Mutating a nanobody against arsenate reductase ArsC

A tyrosine in a short helix is the landmark of this site on bacterial arsenate reductase ArsC, with strands and loops making up the surface around it. All structures and outcomes here are computed, and none has been checked by experiment.

Target sequence: MPDPFRVLFICTANACRSQMAEALLRHMDPARFHAASAGAHPVGFIHPLAIDTMNALGVSTAGQYSKSWSVYENEPVDLVITLCDAAAAEPCPRWGGPAVTVHWPTDDPVAQPGADADRRDFALQTAHRLRDRIRRLIELDVSALPRHELTRRLDAIGLC

Starting nanobody: EVQLVESGGGVVQPGGSLRLSCAASGFTFSRSVMYWYRQAAGIERELIASISPDGYATYVDSVKGRFTISRDNSENTMYLQMNSLRAEDTGLYYCASLTHTKRGWEVTATEYWGQGTLVTVSS

Here is the predicted structure of the unmutated complex.
């Protein structure tokens, strides 16, 4: 049996977007995927918007932490997905082998202005977009696709 | 043995200032995210500020602009400068650390806590 495919979701703070993505992938296909998240500059906590949004979708964030991407330095990471432009532009740690790296631009619900209800709605819409992208990732035969073809298909998912 | 020891708490009038310190030992302070929590009577501890190993600080809205978290990695010490104190800032202030242990891809986080230092803002 092949080992689970290791996916690392990255944003700068590792407080909201990457935490929701980790929770969603773990919820949707824990048998084929090991989901994790990290940040270039972690804040050290999961933002309440992320917790509330995942609760609204019935998705657990139990056992998740805001942490530095350096925790995964020299680890065998199969896929790195950056969710914010700032993290995509920063020098990342050296992984333990060749990882596919793709960028799925995702606006930050924490940074949205407005009333609390507007920010909650934005976070829920963001979670739905992440879930749709993750569903398309799950539908790929990630263990069988050549690395360049996997990259191409994953980049296309980030355009949706 | 991990130890986190807070100091600097006391009684202050509204609008006043205090500076808290957290002396850390028994772990690699310079690689750890450090936190200040506070706990008012009868309420759960709440996170108020965090600071990454490289100095990125984050605050909850209720203290933003009034409190400043900082660290000195050479002295294994974290600080909280509290200005414009209000009655609702009264409580026990805890220093905390989150240390990650990794075995392969598995990451476990261990939380360490100090005993707390009391801050009383009395009118």
């Amino acid at each position: 049996m092949p080992d689970p495919f290791r996916v690392l979701f990255i944003c700068t703070a590792n407080a909201c977007r990457s935490q929701m993505a980790e929770a969603l992938l773990r919820h949707m296909d824990p048998a084929r995927f090991h989901a994790a998240s990290a940040g270039a500059h972690p804040v050290g906590f999961i933002h309440p918007l992320a917790i509330d949004t995942m609760n609204a979708l019935g998705v657990s964030t139990a056992g998740q932490y805001s942490k530095s991407w350096s925790v995964y330095e020299n680890e065998p990471v199969d896929l790195v997905i950056t969710l914010c432009d700032a993290a995509a532009a920063e020098p990342c740690p050296r992984w333990g082998g060749p990882a596919v790296t793709v960028h799925w631009p995702t606006d930050d619900p924490v940074a949205q202005p407005g009333a609390d209800a507007d920010r909650r709605d934005f976070a829920l819409q963001t979670a739905h977009r992440l879930r749709d992208r993750i569903r398309r990732l799950i539908e790929l035969d990630v263990s069988a696709l050549p690395r360049h073809e996997l990259t191409r298909r994953l980049d296309a998912i980030g355009l949706c | 043995e991990v130890q986190l020891v807070e100091s600097g708490g006391g009684v202050v009038q509204p609008g006043g200032s205090l500076r808290l310190s957290c002396a850390a030992s028994g772990f690699t302070f310079s690689r750890s995210v450090m936190y200040w929590y506070r706990q008012a009577a009868g309420i759960e501890r709440e996170l108020i500020a965090s600071i990454s190993p490289d100095g990125y600080a984050t605050y909850v809205d209720s203290v933003k602009g009034r409190f400043t978290i900082s660290r000195d990695n050479s002295e294994n010490t974290m600080y909280l400068q509290m200005n414009s104190l209000r009655a609702e800032d009264t409580g026990l202030y805890y220093c905390a650390s989150l240390t990650h242990t990794k075995r392969g891809w598995e990451v476990t986080a261990t939380e360490y806590w100090g005993q707390g230092t009391l801050v009383t803002v009395s009118s």

Numbering runs sequentially along each chain and follows no antibody scheme. Each mutant is built on the current lead, meaning the best design so far.

The first mutant is T58->Y in CDR2. The starting nanobody has no reliable placement on ArsC, so T58 has no contacts to assign. Predicted affinity rises sharply, and this becomes the current lead. Y58 rests against target F45, suggesting that a ring offers an anchor that the short threonine cannot.

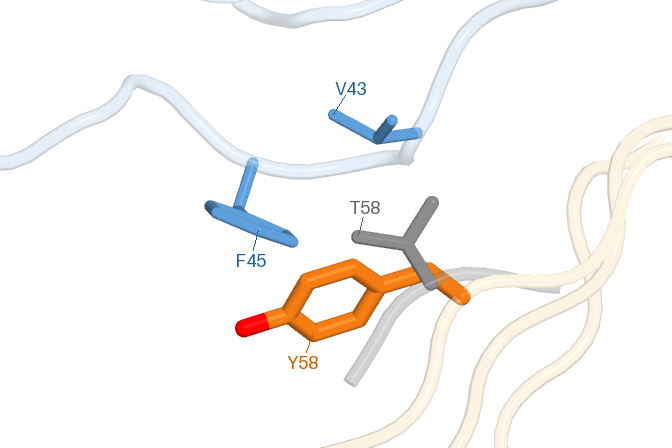
T58->Y near target V43 and F45, with the old side chain gray, the new one orange and target residues blue. Only one of the repeated predictions is pictured each time, with dashes for its possible hydrogen bonds; the discussion ignores those that don't recur across predictions.

Next come Y56->G, Y58->F and V107->I together. In CDR2, Y56 touches target H41 and Y58 touches F45, while V107 in CDR3 meets target Y65 and Y72. Predicted affinity falls steeply. The nanobody no longer settles into a credible position, and this mutant alone cannot say which mutation is responsible.

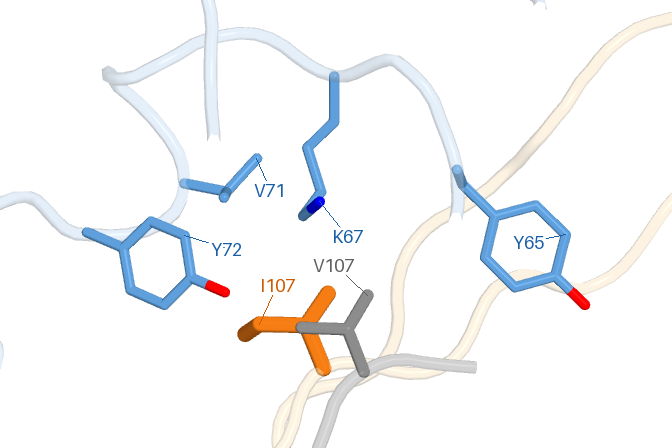
V107->I beside target Y65, K67, V71 and Y72.

S52->L enlarges a CDR2 serine lying against target H41 and P42. The result is a large fall in predicted affinity. No dependable binding mode remains, perhaps because leucine is too bulky to sit so close to this target loop.

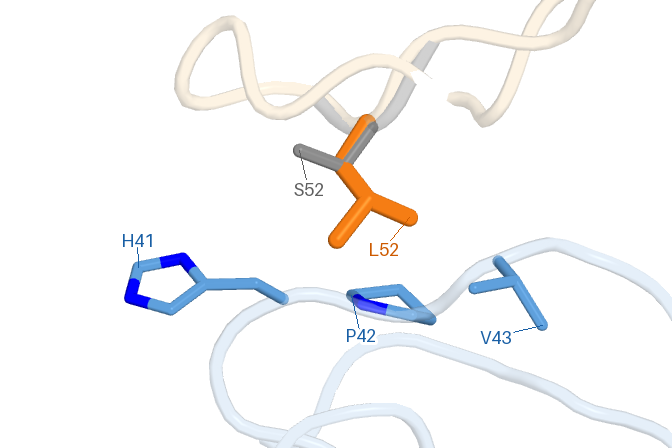
S52->L overlaid on the earlier pose, with target H41, P42 and V43.

H100->I replaces a CDR3 histidine that contacts target Y65. Predicted affinity rises, and the mutation is kept. I100 retains Y65 and adds target K67 and V71, so a branched hydrocarbon probably suits their nonpolar portions better. Target Y72 also trades contact with binder V107 for binder K102.

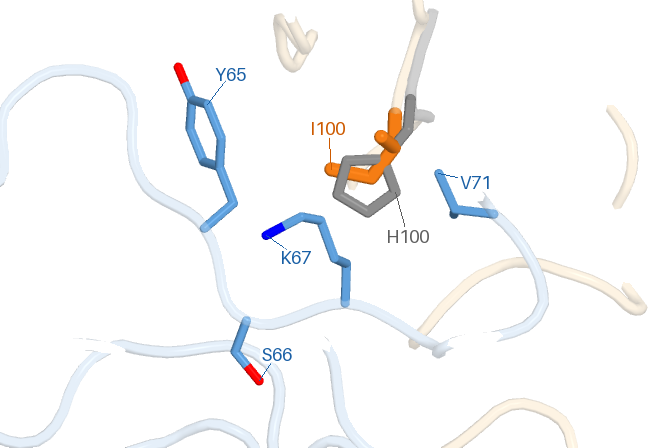
H100->I among target Y65, S66, K67 and V71.

D54->E lengthens a CDR2 aspartate that hydrogen bonds to target H41. Here predicted affinity drops sharply. E54 loses that bond and only grazes target S68, while binder V33 loses P42 and binder S52 loses both H41 and P42. Although the charge is unchanged, the extra carbon appears to unsettle the local fit in this background.

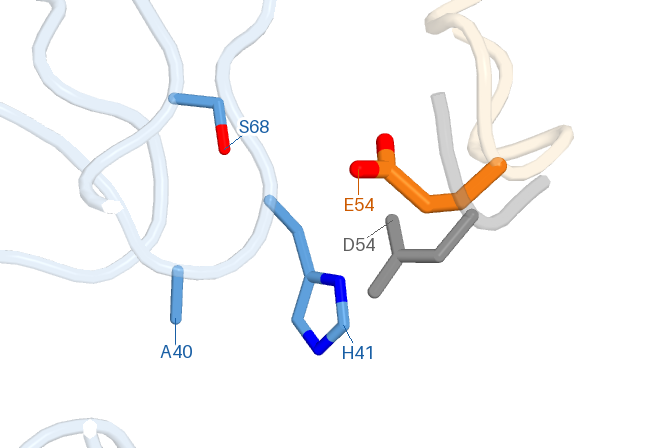
D54->E with target A40, H41 and S68.

K102->Y changes a CDR3 lysine that lies along target V71, Y72 and E75 and forms a salt bridge with E75. Predicted affinity falls a long way. The tyrosine still touches Y72 and E75, but the salt bridge is gone, and binder V33 and S52 lose contacts too. A positive charge opposite E75 likely matters.

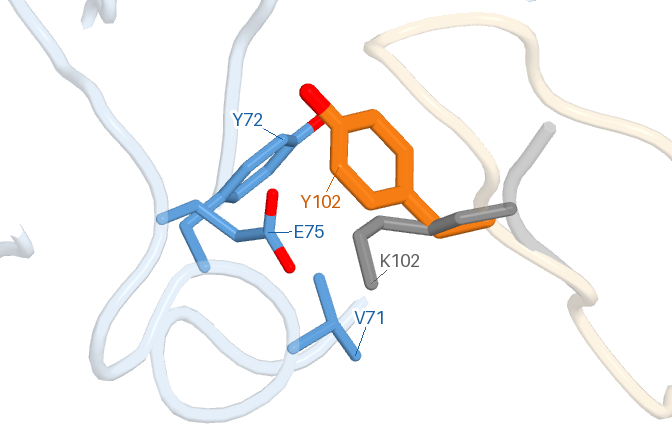
K102->Y facing target V71, Y72 and E75.

Y58->M swaps the ring on target F45 for a flexible chain. A steep fall in predicted affinity follows. Methionine reaches both target V43 and F45, although binder P53 loses P42. The contacts hardly explain so large a change, but a flat, rigid ring may fit F45 better.

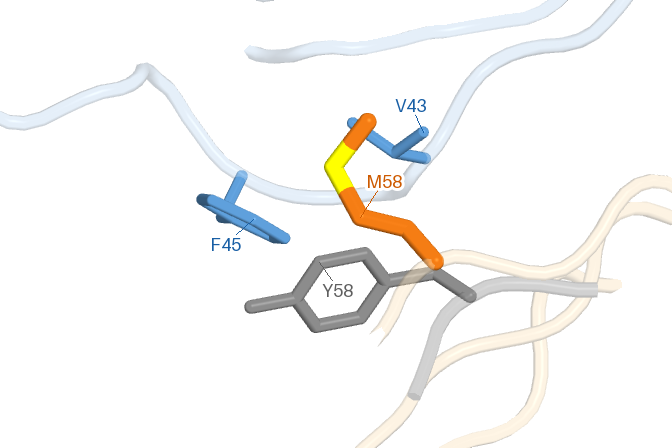
Y58->M next to target V43 and F45.

Y56->G, now on its own, removes the side chain lying on target H41. Predicted affinity falls sharply. Glycine makes no lasting contact, and binder S52 and P53 also come away from the target. The ring probably supports this stretch of CDR2, which glycine may also loosen. This mutation could account for much of the earlier triple mutant's loss.

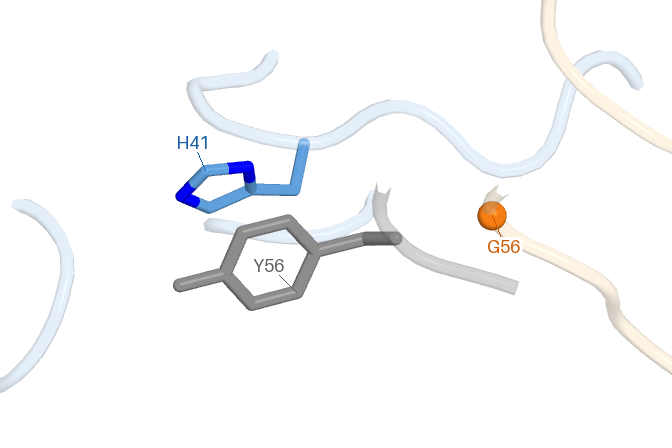
Y56->G beside target H41.

W105->E alters the CDR3 tryptophan that spreads across target R6, V7, H34, A36, Y72 and V77. Predicted affinity plunges, and the complex has no trustworthy arrangement. Despite the nearby arginine, much of this patch is nonpolar, so burying a carboxylate there is probably costly.

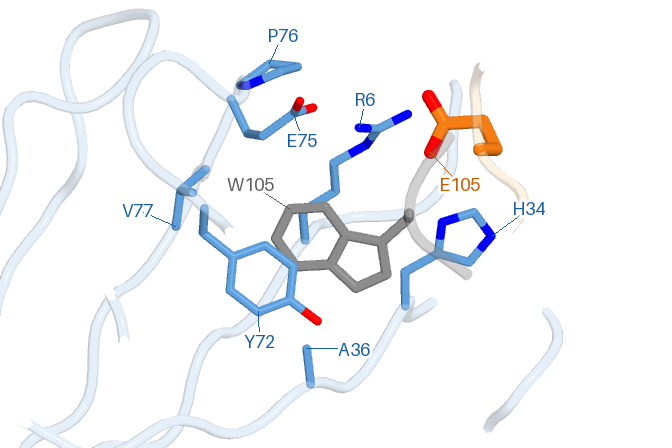
W105->E overlaid on the earlier pose, with target R6, H34, A36, Y72 and V77.

Another mutant pairs Y35->T with W105->V. Y35 in CDR1 touches target G44 and hydrogen bonds to its backbone, while W105 covers the patch just described. Predicted affinity falls heavily. T35 merely brushes target V43, and V105 scarcely reaches target H34. Both replacements look too short, though their effects cannot be separated.

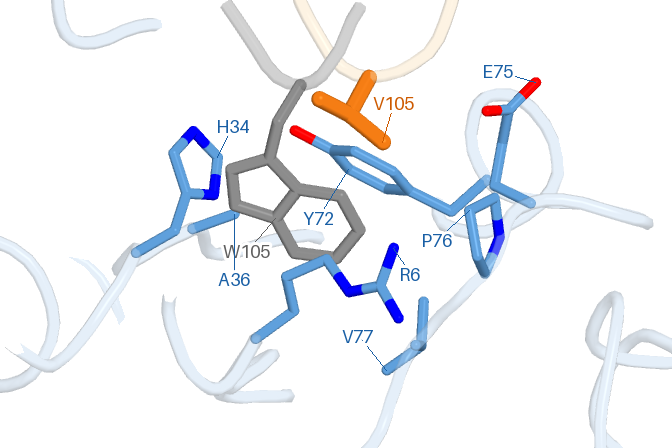
W105->V near target R6, H34, A36, Y72 and V77.

R31->K, P53->D and V107->Y change all three CDRs. R31 has no persistent partner, P53 touches target P42, and V107 touches target Y65 and K67. The combination sends predicted affinity far down. Yet D53 gains hydrogen bonds to target S70 and S68, Y107 gains one to target E22, and K31 skims the surface. Binder V33 loses G44 and binder K102 loses Y72, so the new bonds may not repay the disturbed packing.

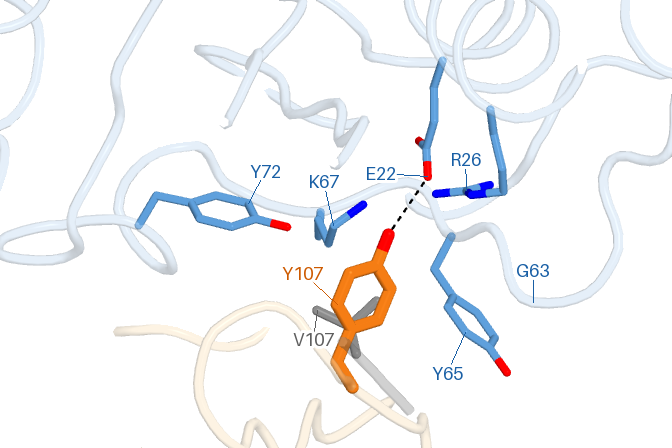
V107->Y with target E22, Y65, K67 and Y72.

V33->M is then combined with D54->E. V33 in CDR1 sits on target P42 and G44, and D54 bonds to target H41. Predicted affinity rises, and both mutations enter the current lead. M33 keeps the valine's partners, while E54 now hydrogen bonds to target S68 and S70, though binder S52, P53 and V107 each give up some contact. Since D54->E alone lowers predicted affinity, methionine makes the difference, possibly by shifting the fit so that glutamate reaches the serines. Its effect without E54 is untested.

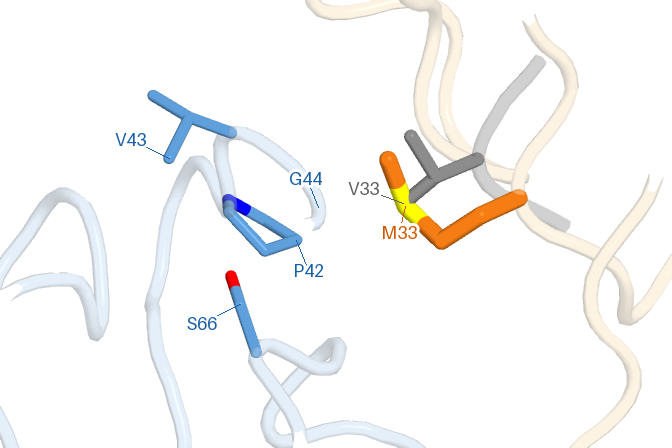
V33->M against target P42, V43, G44 and S66.

Y58->F removes the hydroxyl from a ring that now contacts target V43 and F45. Predicted affinity holds about level, and the current lead keeps tyrosine. Phenylalanine has the same partners, which suggests that the ring does the work.

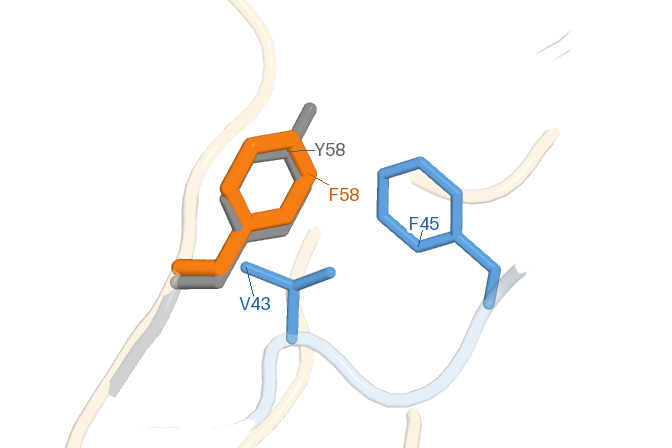
Y58->F beside target V43 and F45.

Y56->W, K102->R and W105->F arrive together. Y56 leans on target H41, K102 pairs with target E75 beside V71 and Y72, and W105 spans the strand patch and target Y72. Predicted affinity climbs, so all three carry forward. W56 stays on H41, and R102 keeps the salt bridge while adding a hydrogen bond to the V71 backbone. F105 covers much the same patch, and its backbone hydrogen bonds to Y72. The added bonds may help, but no single mutation can take the credit.

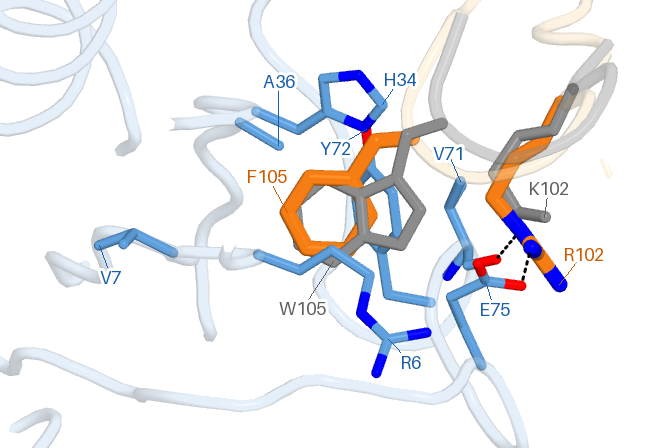
W105->F and K102->R with target R6, H34, V71, Y72 and E75.

W56->S, Y58->L and F105->S replace the rings resting on target H41, on V43 and F45, and on the strand patch, respectively. There is a large drop in predicted affinity, and no convincing placement survives. Losing so much nonpolar surface at once is the likely cause.

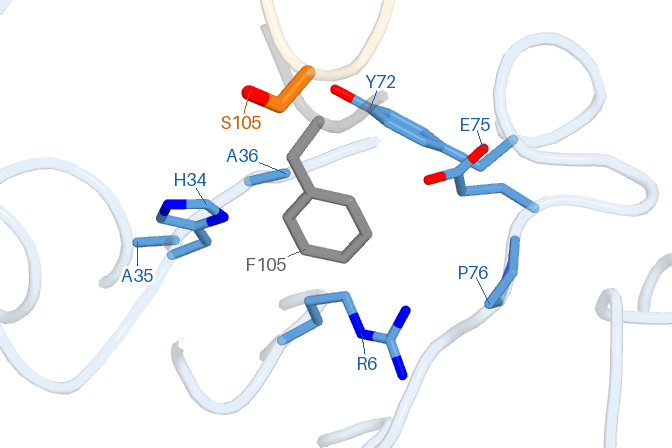
F105->S overlaid on the earlier pose, with target R6, H34, A36 and Y72.

F105->L puts an aliphatic side chain where the ring touches target R6, V7, H34, A35, A36, Y72, E75 and V77. Predicted affinity is essentially unchanged, and F105 stays. Leucine retains R6, H34, A36 and Y72 along with the backbone hydrogen bond, and binder R102 gains a bond to the target E73 backbone. A sizeable hydrophobic side chain seems sufficient here, even without a ring.

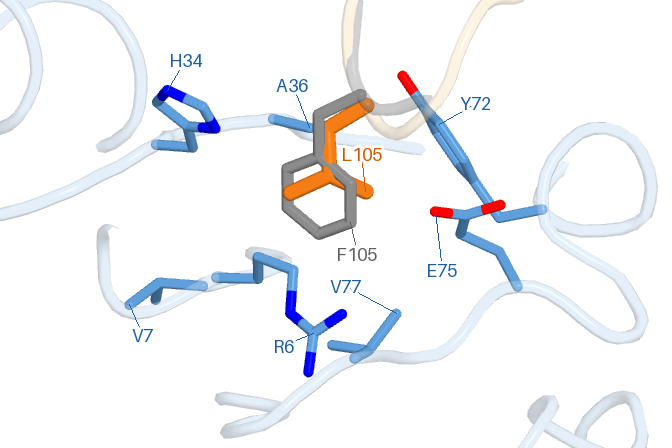
F105->L among target R6, H34, A36, Y72 and V77.

The best design overall carries V33->M, D54->E, Y56->W, T58->Y, H100->I, K102->R and W105->F. Its interface is confidently modelled, and its predicted affinity is far above that of the start.

Final nanobody: EVQLVESGGGVVQPGGSLRLSCAASGFTFSRSMMYWYRQAAGIERELIASISPEGWAYYVDSVKGRFTISRDNSENTMYLQMNSLRAEDTGLYYCASLTITRRGFEVTATEYWGQGTLVTVSS

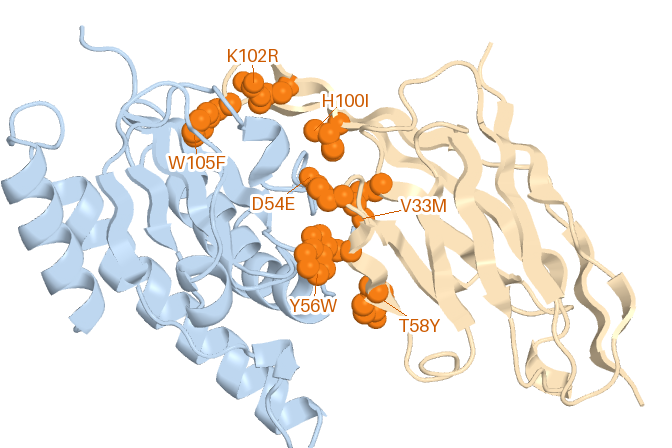
The final complex, with the target pale blue, the binder pale orange and side chains that differ from the start as orange spheres.

For this target, the predictions favor two aromatic residues in CDR2: tyrosine or phenylalanine at binder position 58 against target V43 and F45, and tyrosine or tryptophan at 56 against target H41. Nearby they favor a small serine at 52, and glutamate at 54 only alongside methionine at 33. In CDR3 they favor isoleucine at 100 against target Y65, K67 and V71, a positive charge at 102 opposite target E75, and a substantial hydrophobic residue at 105 between the strands and target Y72. They argue against leucine at 52, glycine at 56, methionine at 58, tyrosine at 102 and an acid at 105, and against trading established packing for extra hydrogen bonds without checking the whole interface.